Target, a biotin/lipoyl-binding carrier protein from Acetobacteraceae (possibly a single domain of it): MAEIRVKAEIAGSVWKILVQPGEAVAAEDSLMLLESMKMEIPVVAPRAGTVLEWRVAEGEAVAEGDVVVVLRA

Starting minibinder, 87 residues: GRSRYRSRVRALLTIDDARGDVERRAFTIRSTKRNRKRDALLFAAKFIRDNGIKDPSASVEPLDPNDPDRVRATIRGPGFTLTLEIQ

Computed backbone of the complex, before any changes:
Amino acid sequence: MAEIRVKAEIAGSVWKILVQPGEAVAAEDSLMLLESMKMEIPVVAPRAGTVLEWRVAEGEAVAEGDVVVVLRA
Amino acid sequence: GRSRYRSRVRALLTIDDARGDVERRAFTIRSTKRNRKRDALLFAAKFIRDNGIKDPSASVEPLDPNDPDRVRATIRGPGFTLTLEIQ
Repeated sequence: MAEIRVKAEIAGSVWKILVQPGEAVAAEDSLMLLESMKMEIPVVAPRAGTVLEWRVAEGEAVAEGDVVVVLRA
Repeated sequence: GRSRYRSRVRALLTIDDARGDVERRAFTIRSTKRNRKRDALLFAAKFIRDNGIKDPSASVEPLDPNDPDRVRATIRGPGFTLTLEIQ
């Protein structure tokens, strides 16, 4: 089974985590909300999978390209 | 259900400065029907970053209440407004 490293597409902070480890997600499901420049931007699943592990916590600053969550396909 | 398939969609960027000058540019972006608003917000955020826009604000709203695939993102900065319409 493949692991999918989901990355932040722009710098910001983790506003809210929407899914928990063990939860199944479909492609384009929102995984977390990123706050960037006063906008709430969903980070979405690139493919269907199961949430394996969060690499960030709510309130944490992230840079563009940082891995935020790992999914198992 | 709303499609999760990413496709190329037309977008219109309107740049309106405080002096009344208006510029329009048409282009394509990749987007899904499910995440049209999110895709517009992400474009706006990157545009703000890439152009060094100071003290920006942005919002996204439907262009047509009967077609959620058509949205408008409005970015406001000092002395200008940018509007991105997903067509």

The site on the target combines a hydrophobic patch (Ile10, Met37, Met39, Ile41, Pro42 and Val44) with the acidic loop residues Glu9, Glu28, Asp29 and Glu64. Binder loops carrying Arg4, Arg6, Thr32, Arg34 and Asn35 gather around target Glu28 and Asp29. The binder's first helix lies across the patch, with Arg38 and Arg49 forming salt bridges to target Glu9 and Glu64, respectively.

All structures and binding effects described here are computed, and none has been measured. Each variant is built on and compared with the current lead, initially the starting design. Mutations are always in the binder, and target residues are identified as such.

The variant carrying Leu42 to Gln and Ala44 to Pro is predicted to underperform the current lead by a wide margin. No reliable pose emerges. Both mutations lie in the first helix, where Leu42 rests against target Glu9, Ile10 and Ile41, while Ala44 only grazes target Met39. Glutamine puts a polar group in a largely hydrophobic contact and proline tends to break helices, so either could be responsible.

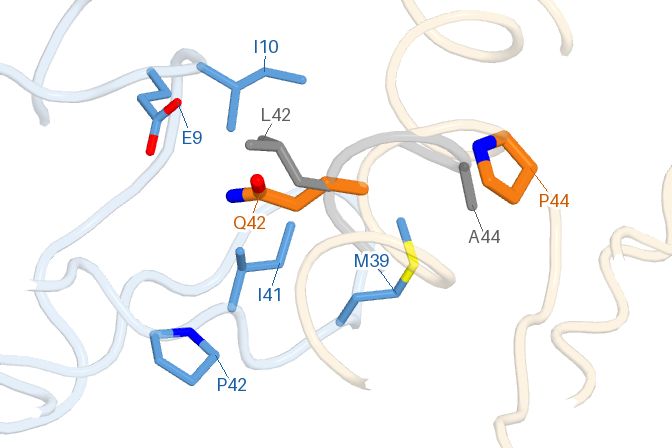
Leu42 to Gln and Ala44 to Pro, overlaid on the earlier pose near target Ile10, Met39 and Ile41, with old side chains gray, new ones orange and target residues blue. Throughout, dashed lines are the polar contacts of just the one model drawn; some don't hold up in repeat predictions, and the text doesn't count them.

Introducing Tyr5 to Ser, Asp16 to Pro, Thr28 to Ala and Asn35 to Gln is predicted to impair binding. Of these positions, only 35 steadily contacts the target. The longer glutamine keeps the hydrogen bond to the backbone of target Glu28 but loses the one to its side chain, reaching target Ser30 and Val44 instead. Arg4 also disengages. Losing the Glu28 bond may matter, as may placing proline in a binder strand.

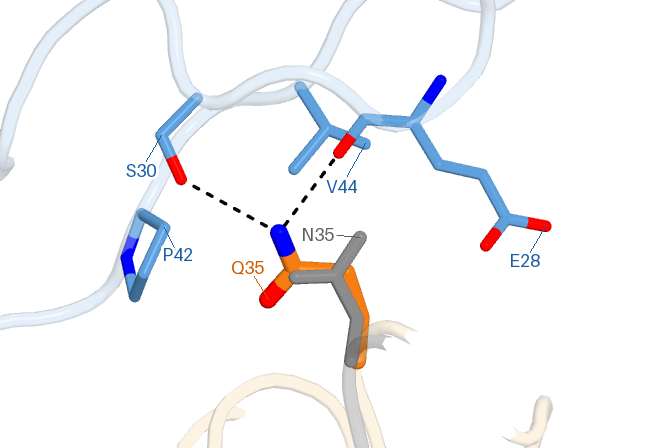
Asn35 to Gln, with target Glu28, Ser30 and Val44.

With Arg6 to Lys and Arg49 to Leu, the binder is expected to bind less avidly. Lys6 keeps the positive charge but not the salt bridge to target Glu28. Leu49 exchanges the bridge to target Glu64 for packing against target Ile10 and Met37. Lys46 takes over Glu64 and Arg4 disengages; the new contacts apparently do not make up for those lost.

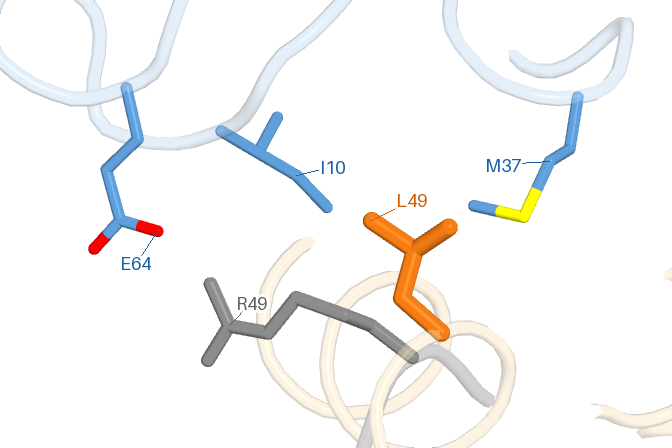
Arg49 to Leu, with target Ile10, Met37 and Glu64.

When Thr32 to Asn, Arg38 to Tyr and Leu42 to Asp are modeled, the complex is strongly destabilized. Its geometry cannot be assigned with confidence. In the current lead, Thr32 hydrogen-bonds to target Glu28, and Arg38 pairs with target Glu9, bonds to the backbone of target Pro42 and lies against Pro42 and Val44. Tyrosine cannot form that salt bridge, and Asp42 would bring a negative charge beside target Glu9 and Ile10.

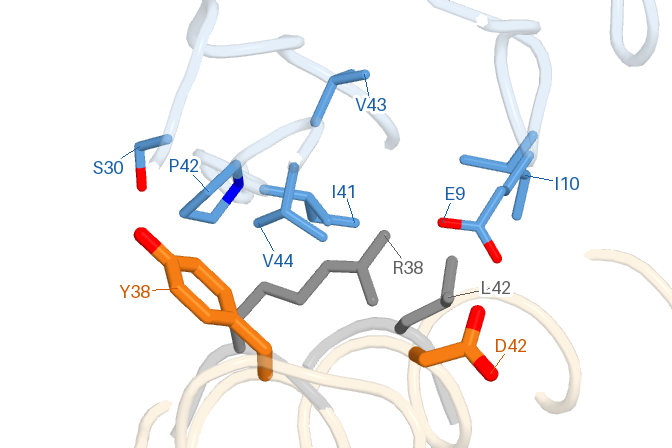
Arg38 to Tyr and Leu42 to Asp, superimposed on the earlier pose near target Glu9, Ile10 and Pro42.

The combination of Arg34 to Tyr, Asn35 to Val and Ala45 to Leu is computed to fall far short of the current lead. The binder finds no dependable placement. The loop mutations remove the salt bridge to target Asp29 and the amide suited to bonding with target Glu28. Ala45 sits just above target Ile10, Met37, Met39 and Ile41, where leucine may be too large.

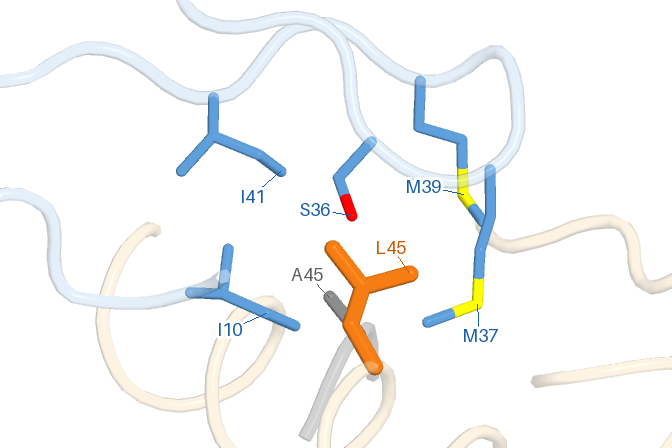
Ala45 to Leu, with target Ile10, Met37, Met39 and Ile41.

Following Thr32 to Ser and Leu41 to Gln, the binder is predicted to bind more strongly. Ser32 preserves the hydroxyl that bonds to target Glu28. On the helix, Leu41 contacted only target Met39, whereas the unbranched Gln41 also reaches target Ile41. Ala45 settles against target Ile10, and Arg34 gains a hydrogen bond to the backbone of target Ala27 as Arg4 disengages. The helix may be better seated, although neither mutation can be credited alone. This variant becomes the current lead.

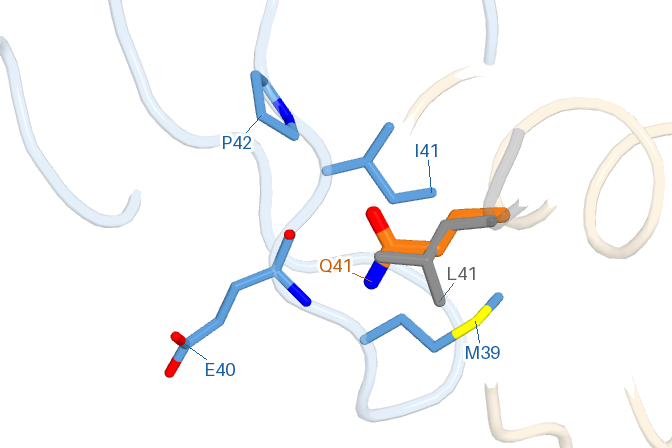
Leu41 to Gln, with target Met39 and Ile41.

A variant with Asn35 to Tyr, Gln41 to Asp, Ala45 to Leu and Val60 to Phe greatly underperforms the current lead in the prediction. No credible complex is obtained. Tyr35 replaces the amide bonded to target Glu28, Asp41 brings charge toward target Met39 and Ile41, and Leu45 could crowd target Ile10 and Met37. Val60, in a strand, had no consistent target contact.

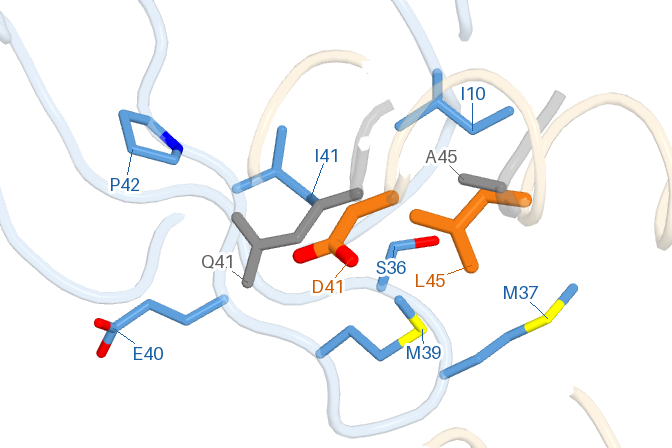
Ala45 to Leu and Gln41 to Asp, with target Ile10, Met37, Met39 and Ile41.

Together, Arg34 to Ser, Arg38 to Tyr, Lys46 to Tyr and Val60 to Tyr severely impair predicted binding. The pose is again uncertain. The salt bridges to target Asp29 and Glu9 are removed, along with the lysine lying against Glu9. Stripping these positive charges from a face that meets an acidic surface is a plausible cause.

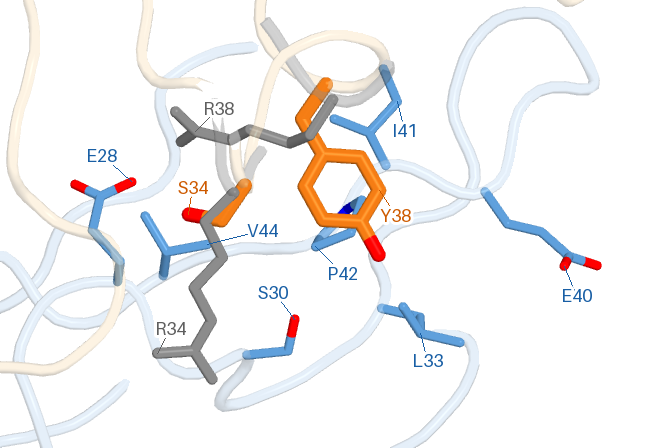
Arg38 to Tyr and Arg34 to Ser, placed on the earlier pose near target Glu28, Pro42 and Val44.

With Arg6 to Asn, Gln41 to Leu and Arg49 to Ala, the modeled binder holds the target less avidly. Asn6 and Ala49 are too short to do more than brush target Glu28 and Ile10, respectively, and both salt bridges disappear, although Lys46 again picks up target Glu64. The restored Leu41 loses target Ile41. This fits a preference for glutamine, but the missing arginines could equally explain the result.

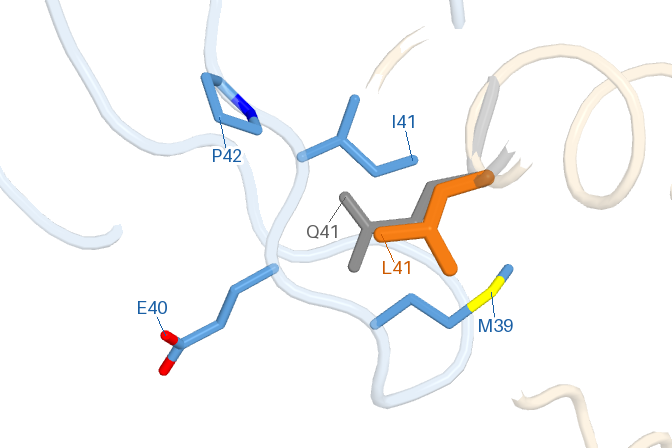
Gln41 to Leu, with target Met39 and Ile41.

Modeling Arg4 to Asp, Leu63 to Ile and Leu82 to Ala gives a more stable complex. Arg4 had already left the interface. Asp4 now lies against target Glu28 despite their like charges, Arg6 adds packing to its salt bridge there, and Arg34 loses its bond to target Ala27. Positions 63 and 82 make no lasting target contact. The contacts do not clearly explain the gain, and all three mutations pass into the current lead.

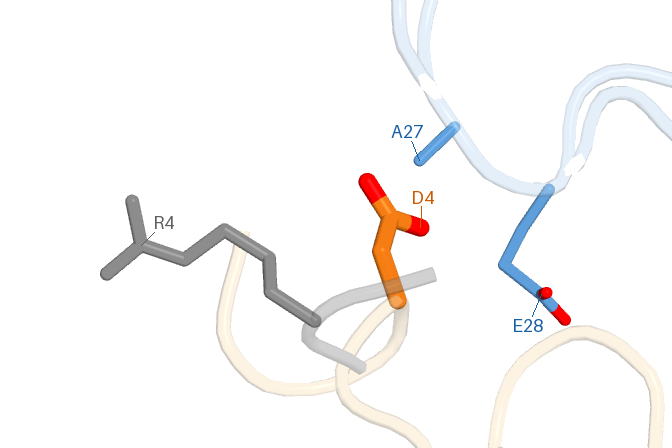
Arg4 to Asp near target Ala27 and Glu28, with the old binder overlaid on the new pose.

The pairing of Arg6 to Trp with Ala58 to Leu is predicted to trail the current lead. Trp6 scarcely reaches target Glu28, and Asn35 loses its bond to that side chain. Leu58, in a strand, contacts target Met39 just as alanine did. A looser hold on Glu28 probably outweighs a new salt bridge from Lys46 to target Glu9.

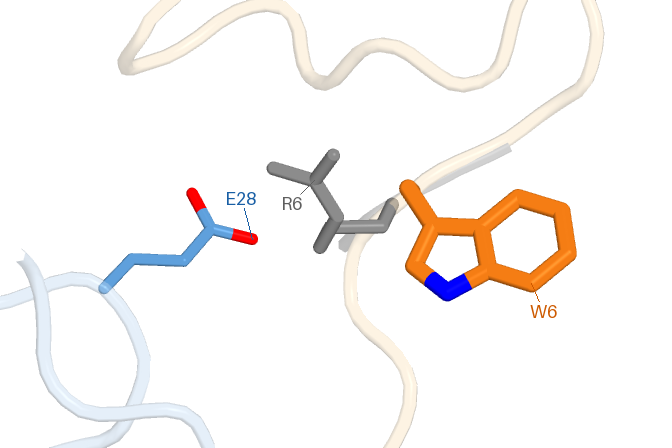
Arg6 to Trp, with target Glu28.

Following Arg6 to Ala, Gln41 to Lys, Lys46 to Met and Arg49 to Gln, computed binding is weaker. Lys41 retains glutamine's packing and adds a hydrogen bond to the backbone of target Glu40, while Met46 shifts from target Glu9 to Ile10. However, Ala6 gives up the salt bridge to target Glu28, and Gln49 offers target Glu64 only a neutral hydrogen bond. The loss of charge pairing is a likely explanation.

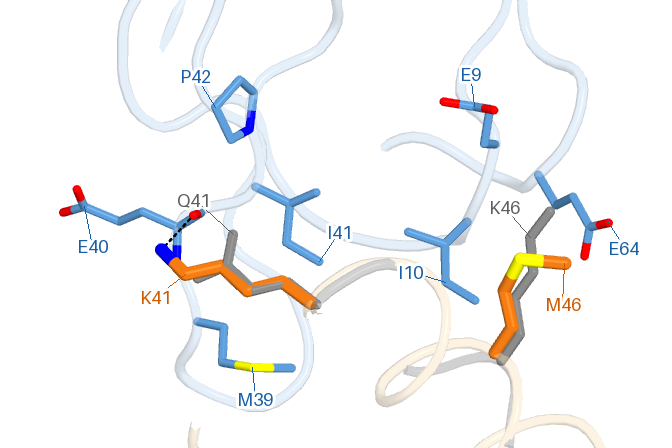
Gln41 to Lys and Lys46 to Met, with target Glu9, Ile10, Met39, Glu40 and Ile41.

The variant bearing Asp4 to Leu, Gln41 to Trp and Lys46 to Arg is expected to underperform the current lead. Arg46 bonds to the backbone of target Glu9 and reaches target Ile10, but Leu4 leaves target Glu28. Trp41 contacts target Met39 without Ile41, and Ala58 loses Met39, suggesting that the bulky ring disturbs the local fit.

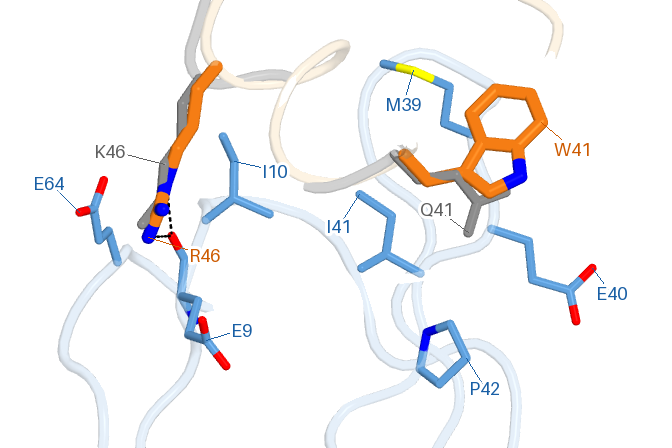
Lys46 to Arg and Gln41 to Trp, with target Glu9, Ile10, Met39 and Ile41.

Introducing Ser32 to Asp and Ala44 to Leu sharply impairs modeled binding. Asp32 replaces a hydrogen bond to target Glu28 with a close approach of two negative charges, and nearby Arg34 loses its salt bridge to target Asp29. Leu44 gains packing against target Met39. Repulsion at the loop is the more evident explanation, though the mutations are not tested separately.

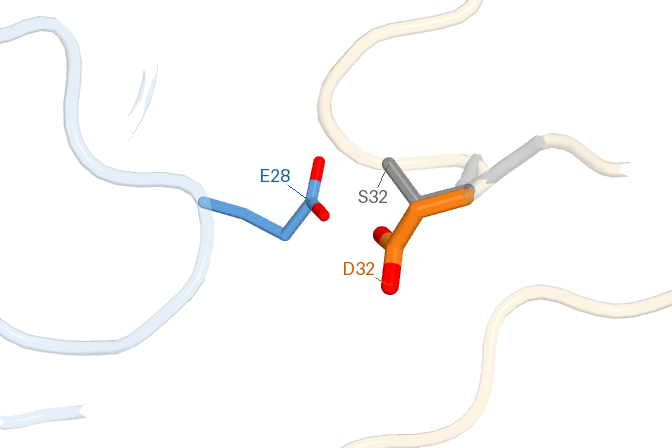
Ser32 to Asp, with target Glu28.

With Arg34 to Met, Leu42 to Gln and Lys46 to Tyr, the binder is predicted to bind far less avidly. It adopts no well-defined pose. Methionine approaches arginine's length but lacks the charge to pair with target Asp29. On the helix, both the hydrophobic contact with target Ile10 and a positive charge beside target Glu9 are compromised.

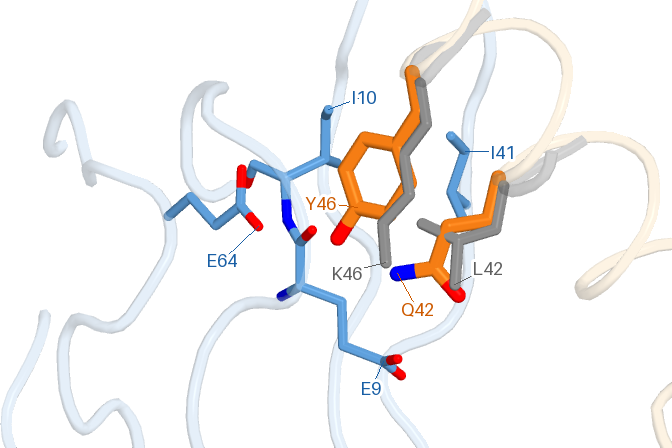
Lys46 to Tyr and Leu42 to Gln, laid over the earlier pose near target Glu9, Ile10 and Glu64.

When Arg6 to Trp and Asn35 to Phe are modeled, the complex is markedly destabilized. Trp6 makes no sustained contact, and Phe35 lies against target Glu28 and Val44 without asparagine's hydrogen bonds. Ser32 also loses its bond to Glu28. That carboxylate is thus deprived of its polar partners, a cost that added packing along the helix seemingly cannot offset.

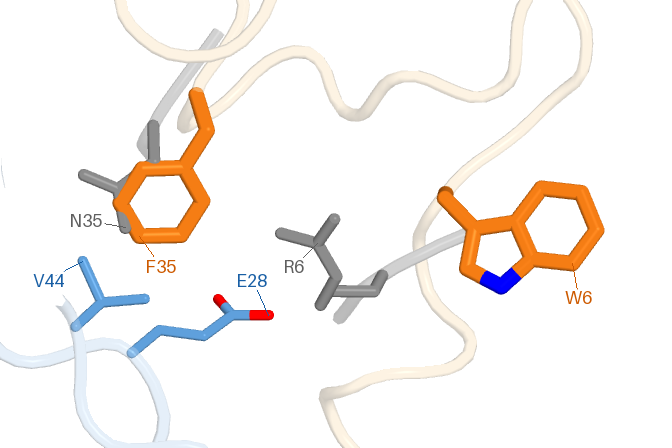
Asn35 to Phe and Arg6 to Trp, with target Glu28 and Val44.

The set of Ser3 to Asp, Lys33 to Arg, Ser57 to Thr and Asp69 to Thr is predicted to outperform the current lead. Position 57 is in a strand and the others are in loops; none engages the target steadily before or after mutation. Arg38 gains packing against target Val44, and Ala45 against target Met37, so the benefit may be indirect. This variant becomes the current lead.

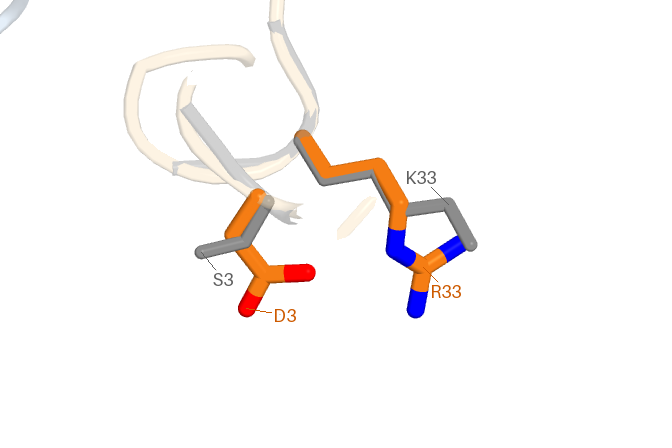
Ser3 to Asp and Lys33 to Arg, with no target residue close enough to be drawn.

Following Asp4 to Asn, Leu42 to Arg, Ala44 to Arg and Lys46 to Arg, predicted binding is much weaker. No trustworthy pose results. Asn4 alters a contact with target Glu28, and the arginines add bulk and charge to the helix. Although target Glu9 is nearby, Arg42 replaces the leucine resting on target Ile10, suggesting that extra positive charge cannot substitute for hydrophobic fit.

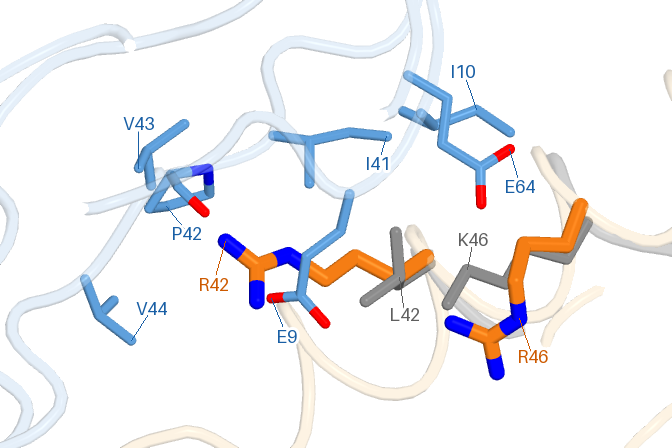
Lys46 to Arg and Leu42 to Arg, overlaid on the earlier pose near target Glu9, Ile10 and Ile41.

The best design overall carries Ser3 to Asp, Arg4 to Asp, Thr32 to Ser, Lys33 to Arg, Leu41 to Gln, Ser57 to Thr, Leu63 to Ile, Asp69 to Thr and Leu82 to Ala. It is predicted to far outperform the starting design, and its interface is modeled with confidence.

Final sequence: GRDDYRSRVRALLTIDDARGDVERRAFTIRSSRRNRKRDAQLFAAKFIRDNGIKDPTASVEPIDPNDPTRVRATIRGPGFTATLEIQ

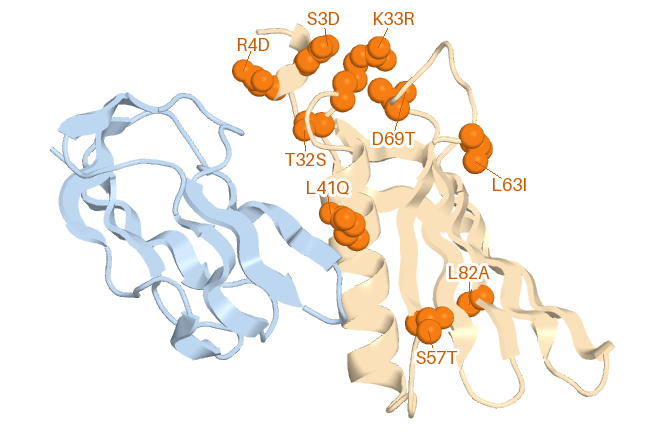
The whole final complex, with the target pale blue, the binder pale orange and side chains that differ from the start as orange spheres.

Because every variant combines mutations, preferences at individual positions remain inferences. Around target Glu28 and Asp29, the predictions favor arginine at binder positions 6 and 34, a small hydroxyl side chain at 32 and asparagine at 35. Aspartate is accommodated at 4 but appears to be repelled at 32. Along the helix, they favor keeping Arg38 and Lys46 beside target Glu9, and Arg49 paired with target Glu64.

Over the hydrophobic patch, the predictions favor Leu42 against target Ile10, a slender Gln41 spanning target Met39 and Ile41, and small alanines at 44 and 45. Ile48 and Ala58 complete the contact with target Met37 and Met39, respectively. The changes to avoid are polar or charged residues at 42, added bulk at 44 or 45, proline in the helix, and aromatic or aliphatic replacements for the residues that form salt bridges and hydrogen bonds with the target's acidic loops.